# Side-chain swaps in a nanobody against a bacterial lipoprotein

The target was a bacterial lipoprotein, or possibly one domain of it. The site addressed by the binder, a nanobody, was a patch of strands and neighbouring loops that mixed acidic and polar side chains with prolines and aromatic rings.

Target sequence: MNRWLKPLAAVAMSAGLLTACATPNASVEIQGEVWFKERIALPPQAVLSVQIQDVSKMDAPAVVLAAFERDDVTTPAPFGFVIPRDQFEAGHTYSVGAKITLDGKLMFINTQSYPIDLGDSAPISVLVQRVGG

Starting nanobody sequence: QVQLVESGGGLVQAGGSLRLSCAASGFTFSDNNMHWYRQAPGKEREWVAAIFFSGDTTHYADSVKGRFTISRDNAKNTVYLQMNSLKPEDTAVYYCNVKLVSGGGTITNYWGQGTQVTVSS

Modelled complex:
């Protein structure tokens, strides 16, 4: 179901001598749904963007580990990422961010923090709220 | 204020079935997603299943897919876990969970007391 949403940070197979190290939890699965409270249909050109962000530095822009975008969005909108575990640094804080834009204009964005707990595989319910009024 | 009370646990033979219930109060049940977690002796608590507030979207850990079904009854403020084809590795304390947004946008987990499920060979 999430195959085309996976960034293929492929584990390269070494040539000749294959050492398939059994690395339990070699990847982190992060999945969930983006939703908003309004009972409206989005125009087909509206774009949903979902990002896995390193938010460790409060006074710097988030570093994006993974992202996808799609148009023709209906909510609840599912998302899924499979990210190699070694891309997560110890002591860092990671979060899910989501927004919906229409013709480049921000329409919805999450206003709650959605921290990622690498030890908890529960799906994340990301509420996005209408910007402005 | 938030209360989650699990019931329906017990001892069952492998291959058997149990239905867990979680009665909820102290929050608007129909507006919130509900989860089941479990904790086996000597292991970390692990997520098992989720039902999102629409009632149409459910999610399962790979270890229980096809055997467990989560459901909810908004009129009774109750979430259920139907557990079929039980295996000895399903032996655990099962916890009901809700994740609520508090002031300042922080998400807080609330847990029930748990109900014991024991699956014998």
């Amino acid at each position: 179901m999430n195959r085309w949403l996976k960034p293929l940070a492929a584990v390269a197979m070494s040539a000749g001598l294959l050492t398939a190290c059994a690395t339990p939890n070699a990847s982190v699965e992060i999945q969930g749904e983006v939703w908003f409270k309004e009972r409206i249909a989005l125009p087909p050109q509206a774009v949903l963007s979902v990002q896995i962000q390193d938010v460790s530095k409060m006074d710097a822009p988030a570093v994006v580990l993974a992202a996808f975008e799609r148009d023709d969005v209906t909510t609840p909108a599912p998302f899924g990422f499979v990210i190699p575990r070694d891309q997560f640094e110890a002591g860092h804080t990671y979060s899910v961010g989501a927004k919906i834009t229409l013709d480049g204009k921000l329409m919805f964005i999450n206003t709650q923090s959605y921290p990622i707990d690498l030890g908890d595989s529960a799906p994340i319910s990301v509420l996005v709220q209408r910007v402005g009024g | 204020q938030v209360q989650l009370v699990e019931s329906g646990g017990g001892l069952v033979q492998a291959g058997g079935s149990l239905r867990l219930s979680c009665a909820a109060s102290g929050f608007t049940f129909s507006d919130n997603n509900m989860h089941w977690y479990r904790q086996a002796p000597g292991k970390e608590r692990e997520w098992v299943a989720a039902i999102f507030f629409s009632g149409d979207t459910t999610h399962y850990a790979d270890s229980v897919k096809g055997r467990f079904t989560i459901s909810r009854d908004n009129a009774k403020n109750t979430v259920y876990l139907q557990m079929n084809s039980l295996k000895p590795e399903d032996t655990a304390v099962y916890y009901c969970n809700v994740k609520l947004v508090s002031g300042g946008g922080t998400i807080t987990n609330y847990w029930g007391q748990g109900t014991q499920v024991t699956v014998s060979s």

Residues are numbered sequentially along each chain, without an antibody numbering scheme. Every structure and outcome here came from computation rather than measurement.

In the starting model, the binder's CDR2 loop set Ala50, Phe52, Phe53, Thr57 and His59 against a surface formed by the target's Glu33, Trp35, Pro123 and Ser125. Asn33 of CDR1 hydrogen-bonded to target Ser125, while Val101 and Ile107 of CDR3 met target Gln112 and Tyr114, respectively. In the nanobody's framework, Tyr37 hydrogen-bonded to target Asp120, and Trp47 lay along target Ser121, Ala122 and Pro123. At each step, a script made one or two swaps in the incumbent, meaning the best design up to that point.

1. F52Y added a hydroxyl to the binder's Phe52, whose ring rested against target Glu33, Pro123 and Ser125. Of the two, the incumbent and the F52Y variant, the better predicted binder was the incumbent, by a wide margin. The variant could not be placed on the target with confidence, so it had no reliable contacts to interpret. A hydroxyl needs both room and a hydrogen-bonding partner, and this spot may have lacked one or the other.

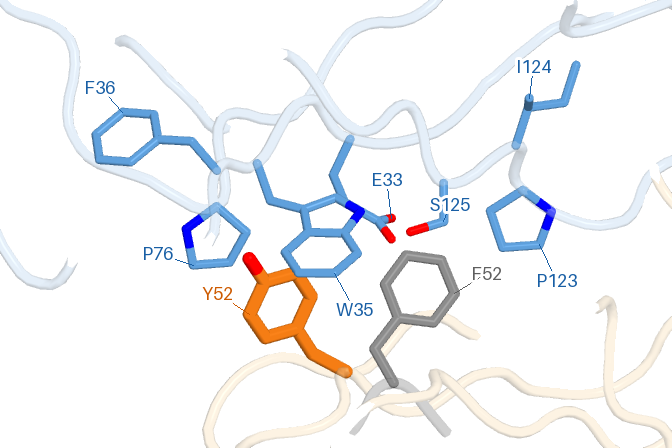
F52Y is shown near target Glu33, Pro123, Ile124 and Ser125, with the old side chain in gray, the new one in orange and the target's residues in blue. These views use one predicted model apiece and draw its polar contacts as dashes; a bond that most other predictions lack is treated as absent in the text.

2. G55K gave a long, charged side chain to Gly55 in CDR2, which had no consistent contact with the target, and V101T replaced the CDR3 valine lying against target Gln112. The modelled interface after these swaps was plausibly more stable, and the variant became the incumbent. Lys55 leaned on target Pro76, and Thr101 hydrogen-bonded to Gln112. Elsewhere, the binder's Phe52 reached target Ile124, and its Thr57 gained a hydrogen bond to target Glu33. Threonine probably suited the glutamine by offering a hydroxyl in a valine-like shape, while lysine's methylene groups could cover the proline ring. Because the swaps came together, neither could take the credit alone.

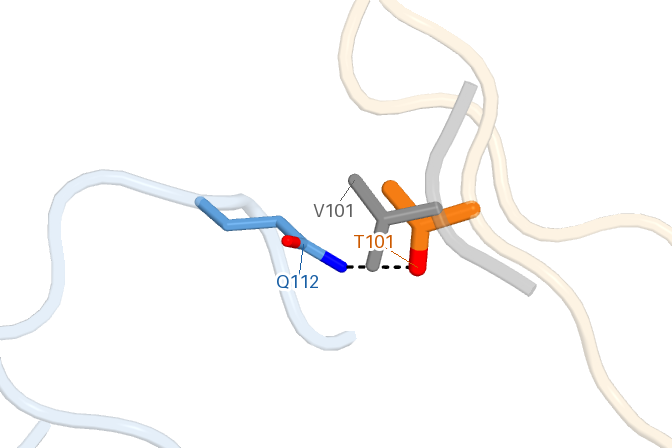
V101T is shown beside target Gln112.

3. T57K replaced the binder's Thr57, now hydrogen-bonded to target Glu33, and I107T replaced the CDR3 isoleucine that sat against target Tyr114. Predicted binding after these swaps was far worse than that of the incumbent, and both were dropped. Lys57 only grazed Glu33, and Thr107 merely brushed target Ser113. The binder's His59 also lost its hold on Glu33, and Phe52 came away from target Ile124. The long lysine may have unsettled the arrangement around the glutamate, although losing the contact with Tyr114 could also have mattered.

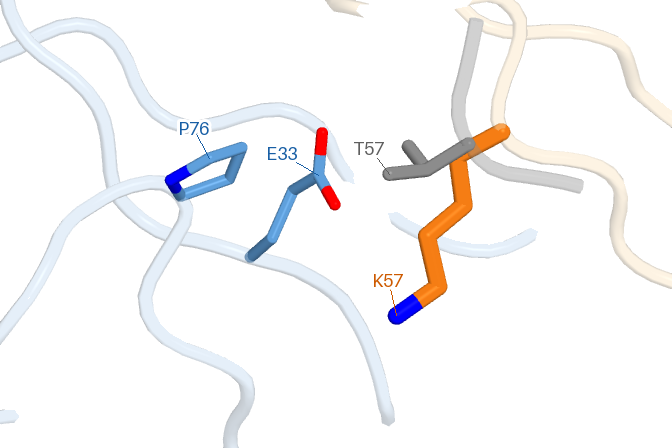
T57K is shown with target Glu33 and Pro76.

4. T57R, made alone, put arginine in place of the same threonine bonded to target Glu33. Between the incumbent and the T57R variant, the incumbent was expected to bind better, so it stayed. Arg57 formed a salt bridge with Glu33 and lay against both that residue and target Pro76, but the binder's Phe52 again lost target Ile124. Pairing opposite charges was apparently not enough. An exposed salt bridge often yields little once the charges have shed water, and the bulkier side chain may have disturbed the packing nearby.

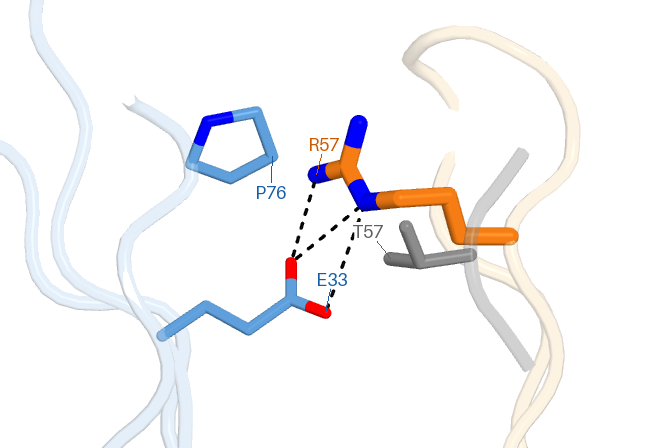
T57R is shown with target Glu33 and Pro76.

5. T101L and G105Y both altered CDR3, where Thr101 hydrogen-bonded to target Gln112 and Gly105 skimmed target Gln112 and Ser113. The computed interface was plausibly less stable afterwards, and the incumbent remained. Leu101 still touched Gln112, but its side chain could not hydrogen-bond, and Tyr105 made only glancing contact with target Thr111 and Ser113. The variant seemed to have given up a polar interaction while burying little of the new ring. Losing glycine's backbone freedom was another possible cost.

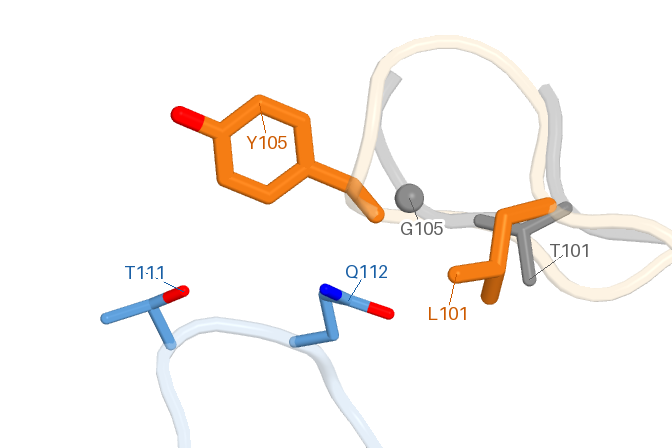
G105Y and T101L are shown near target Thr111 and Gln112.

6. F52L removed the binder's aromatic ring from target Glu33, Pro123, Ile124 and Ser125, while T101S trimmed a methyl group from the threonine bonded to target Gln112. Binding was predicted to be far worse than the incumbent's, and neither swap was kept. Leu52 reached only Glu33, and the binder's Thr57 and His59 lost their hydrogen bonds to that glutamate. Ser101 preserved the bond to Gln112, and the binder's Gly105 gained a backbone-to-backbone hydrogen bond with target Ser113. With the losses concentrated in CDR2, F52L was the likelier cause, though this step did not isolate it.

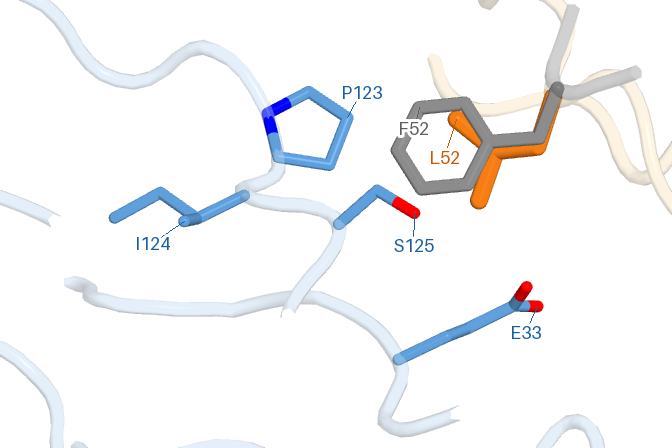
F52L is shown against target Glu33, Pro123, Ile124 and Ser125.

7. N33S shortened the binder's Asn33, which hydrogen-bonded to target Ser125, and S54L enlarged its Ser54, which scarcely reached target Pro76. Of the incumbent and this variant, neither was clearly the better predicted binder, so the incumbent was retained. Ser33 had no lasting contact with the target, whereas Leu54 settled against target Trp35 and Pro76. The binder's Thr57 also sat less closely against target Glu33. A hydrophobic gain may have offset the lost hydrogen bond, but it was also possible that neither swap mattered much.

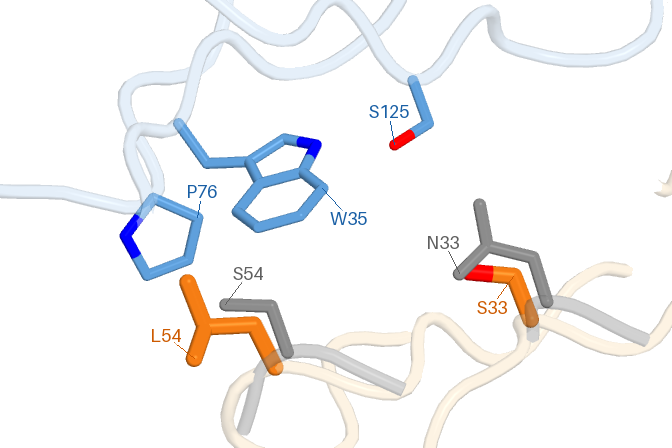
S54L and N33S are shown with target Trp35, Pro76 and Ser125.

8. T57D put an acid in place of the binder threonine bonded to target Glu33, and I107V shortened the isoleucine resting on target Tyr114. In the prediction, the interface after these swaps was plausibly less stable, and they were discarded. Asp57 still touched Glu33, bringing like charges together, while Val107 left Tyr114 and only brushed target Ser113. Repulsion was a reasonable explanation, with the lost CDR3 contact a possible contributor. Together with the lysine and arginine variants, this suggested that position 57 suited a small, neutral hydrogen-bond donor better than either charge.

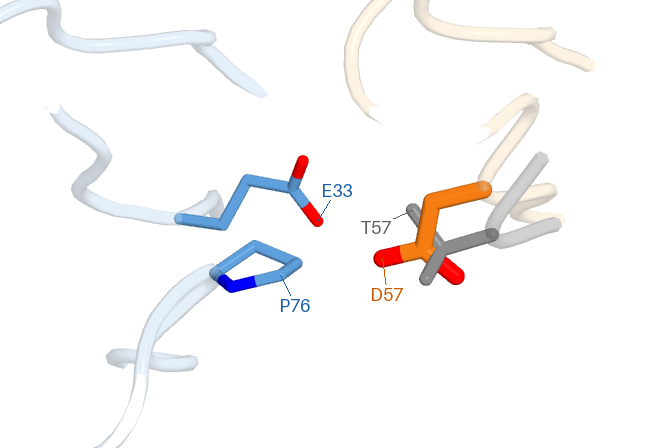
T57D is shown with target Glu33 and Pro76.

9. F52I exchanged the binder's Phe52, spread across target Glu33, Pro123, Ile124 and Ser125, for a branched aliphatic residue. Computed binding after the swap was far worse than that of the incumbent, which stayed in place. No dependable arrangement of the complex emerged. Since isoleucine is also strongly hydrophobic, the result suggested that the reach or flat shape of the ring mattered as well as its nonpolar character.

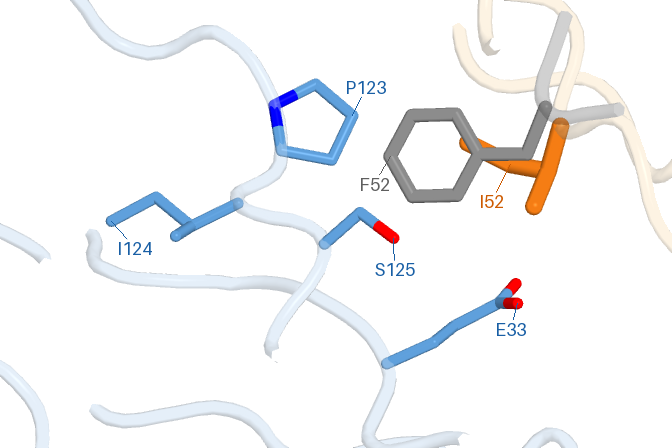
F52I is shown near target Glu33, Pro123, Ile124 and Ser125.

10. F53L changed the next ring along CDR2, Phe53, which lay against target Trp35. Of the two designs, the better predicted binder was the variant, and it became the incumbent. Leu53 kept the contact with Trp35, while the binder's Ser54 now hydrogen-bonded to target Glu33 and nestled against target Trp35 and Pro76. In exchange, the binder's Asn33 lost its bond to target Ser125, Ala50 left target Pro123, and His59 no longer pressed on Glu33. The smaller side chain may have let the loop settle closer at position 54, though these mixed changes did not fully explain the gain.

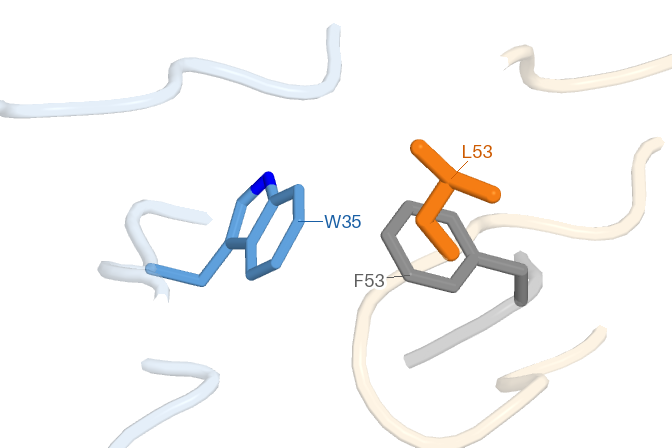
F53L is shown beside target Trp35.

11. F52N placed a small polar amide where the binder's Phe52 covered target Glu33, Pro123, Ile124 and Ser125. The predicted interface was plausibly far less stable, leaving the incumbent unchanged. The variant's position on the target was too uncertain for contacts to be assigned. Asparagine presumably could not replace the broad nonpolar face that the ring had presented to the proline and its neighbours.

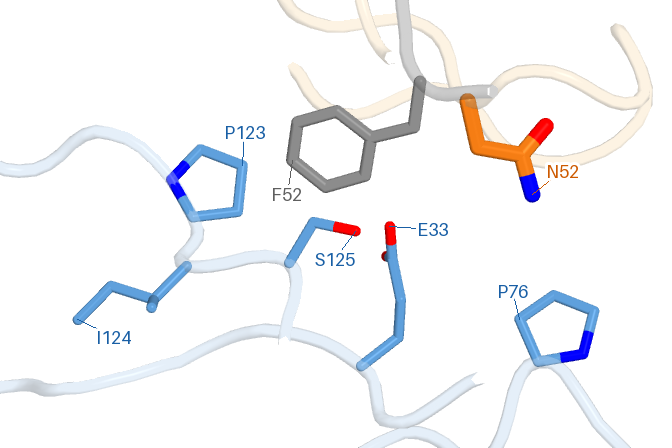
F52N is shown with target Glu33, Pro76, Pro123, Ile124 and Ser125.

12. L53F returned phenylalanine to the binder position touching target Trp35, and S54V replaced the serine that bonded to target Glu33 and lay against Trp35 and Pro76. Binding after these swaps was expected to be better than the incumbent's, and both were carried forward. Phe53 met Trp35, and Val54 fitted against Trp35 and Pro76. The contacts that the binder's Asn33, Ala50 and His59 had lost in step 10 returned, although its Lys99 lost a salt bridge to target Asp120 and its Ile107 left target Pro115. This design differed from the step 2 incumbent only by S54V, so valine accounted for the advance over that design, probably by matching the two target rings with a compact nonpolar group.

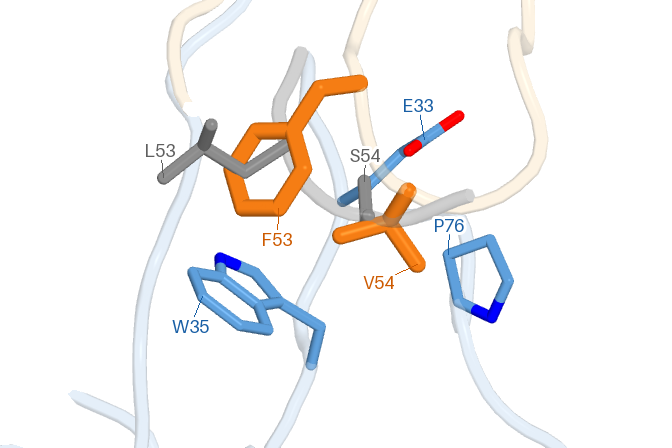
S54V and L53F are shown with target Glu33, Trp35 and Pro76.

13. V54I and K55W enlarged adjacent CDR2 residues, Val54 against target Trp35 and Pro76, and Lys55 against Pro76. Between this variant and the incumbent, the incumbent was predicted to bind better and was kept. Ile54 and Trp55 touched the same target residues as their predecessors, and the salt bridge from the binder's Lys99 to target Asp120 reappeared. The contacts therefore did not explain the decline. Excess bulk at either position was one possibility.

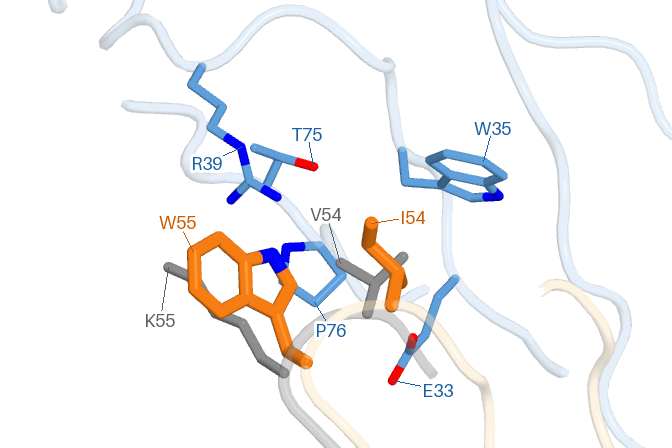
V54I and K55W are shown near target Glu33, Trp35, Arg39, Thr75 and Pro76.

14. F52L, this time alone, replaced the binder ring lying on target Glu33, Pro123, Ile124 and Ser125. As modelled, the interface was plausibly much less stable, and the swap was dropped. Leu52 retained Glu33 and Pro123 but not Ile124 or Ser125, and the binder's His59 lost its close packing with Glu33. Leucine by itself was thus enough to cause a large predicted loss, probably because it covered less of the patch, which supported the reading of step 6.

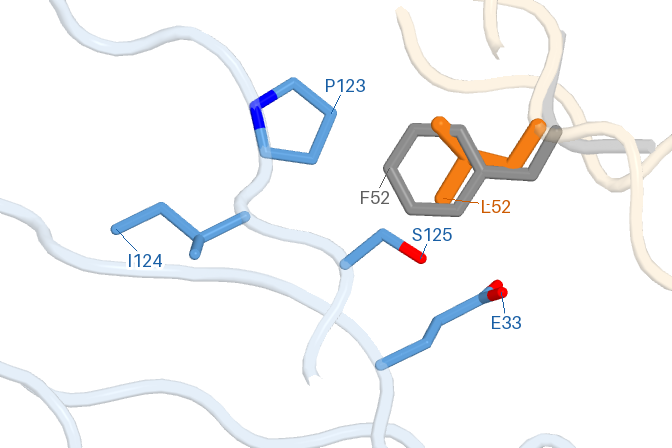
F52L is shown with target Glu33, Pro123, Ile124 and Ser125.

15. N33T altered the binder asparagine bonded to target Ser125, and F52G removed the side chain spanning target Glu33, Pro123, Ile124 and Ser125. Predicted binding was far worse than that of the incumbent, which stood. The complex could not be modelled reliably enough to describe either new residue. Loss of the ring was the likely cause, given the other swaps at position 52, and the effect of N33T remained unknown.

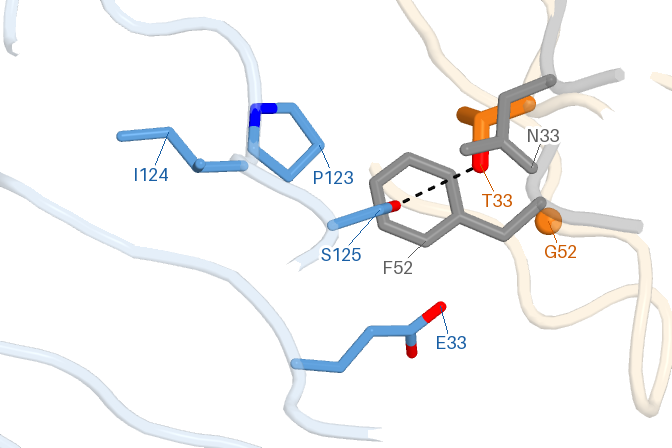
F52G and N33T are shown near target Glu33, Pro123, Ile124 and Ser125.

The best design overall came from step 12 and carried S54V, G55K and V101T. It was predicted to bind far better than the starting nanobody, and its interface was modelled with confidence.

Final nanobody sequence: QVQLVESGGGLVQAGGSLRLSCAASGFTFSDNNMHWYRQAPGKEREWVAAIFFVKDTTHYADSVKGRFTISRDNAKNTVYLQMNSLKPEDTAVYYCNVKLTSGGGTITNYWGQGTQVTVSS

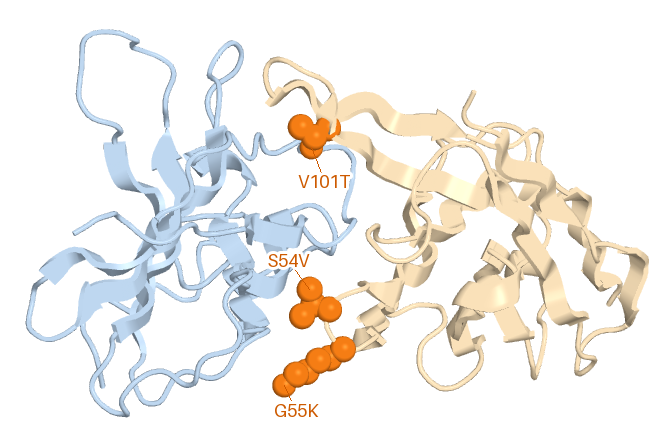
The whole final complex is shown with the target in pale blue, the binder in pale orange and the side chains that differ from the start as orange spheres.

The predictions favoured a binder anchored by CDR2, above all by Phe52 lying across target Glu33, Pro123, Ile124 and Ser125. Beside it, they favoured a hydrophobic residue at position 53, phenylalanine or leucine, against target Trp35, and a compact valine at 54 against Trp35 and Pro76. Lys55 on target Pro76 and Thr101 bonded to target Gln112 were favoured as a pair. Target Glu33 was best served by hydrogen bonds from the small, neutral Thr57 together with His59. The binder's Asn33, Tyr37, Trp47 and Ala50 completed the interface along the target stretch from Asp120 to Ser125, though, like His59, none was tested alone. Its Asp62 sat near target Glu29, a like-charge pairing whose cost went untested.

The predictions weighed most heavily against replacing Phe52, even with tyrosine or another hydrophobic residue. They also disfavoured arginine at position 57, despite its salt bridge. On the weaker evidence of paired swaps, they argued against other charges at 57, added bulk at 54 and 55, leucine at 101 with tyrosine at 105, and a smaller residue at 107.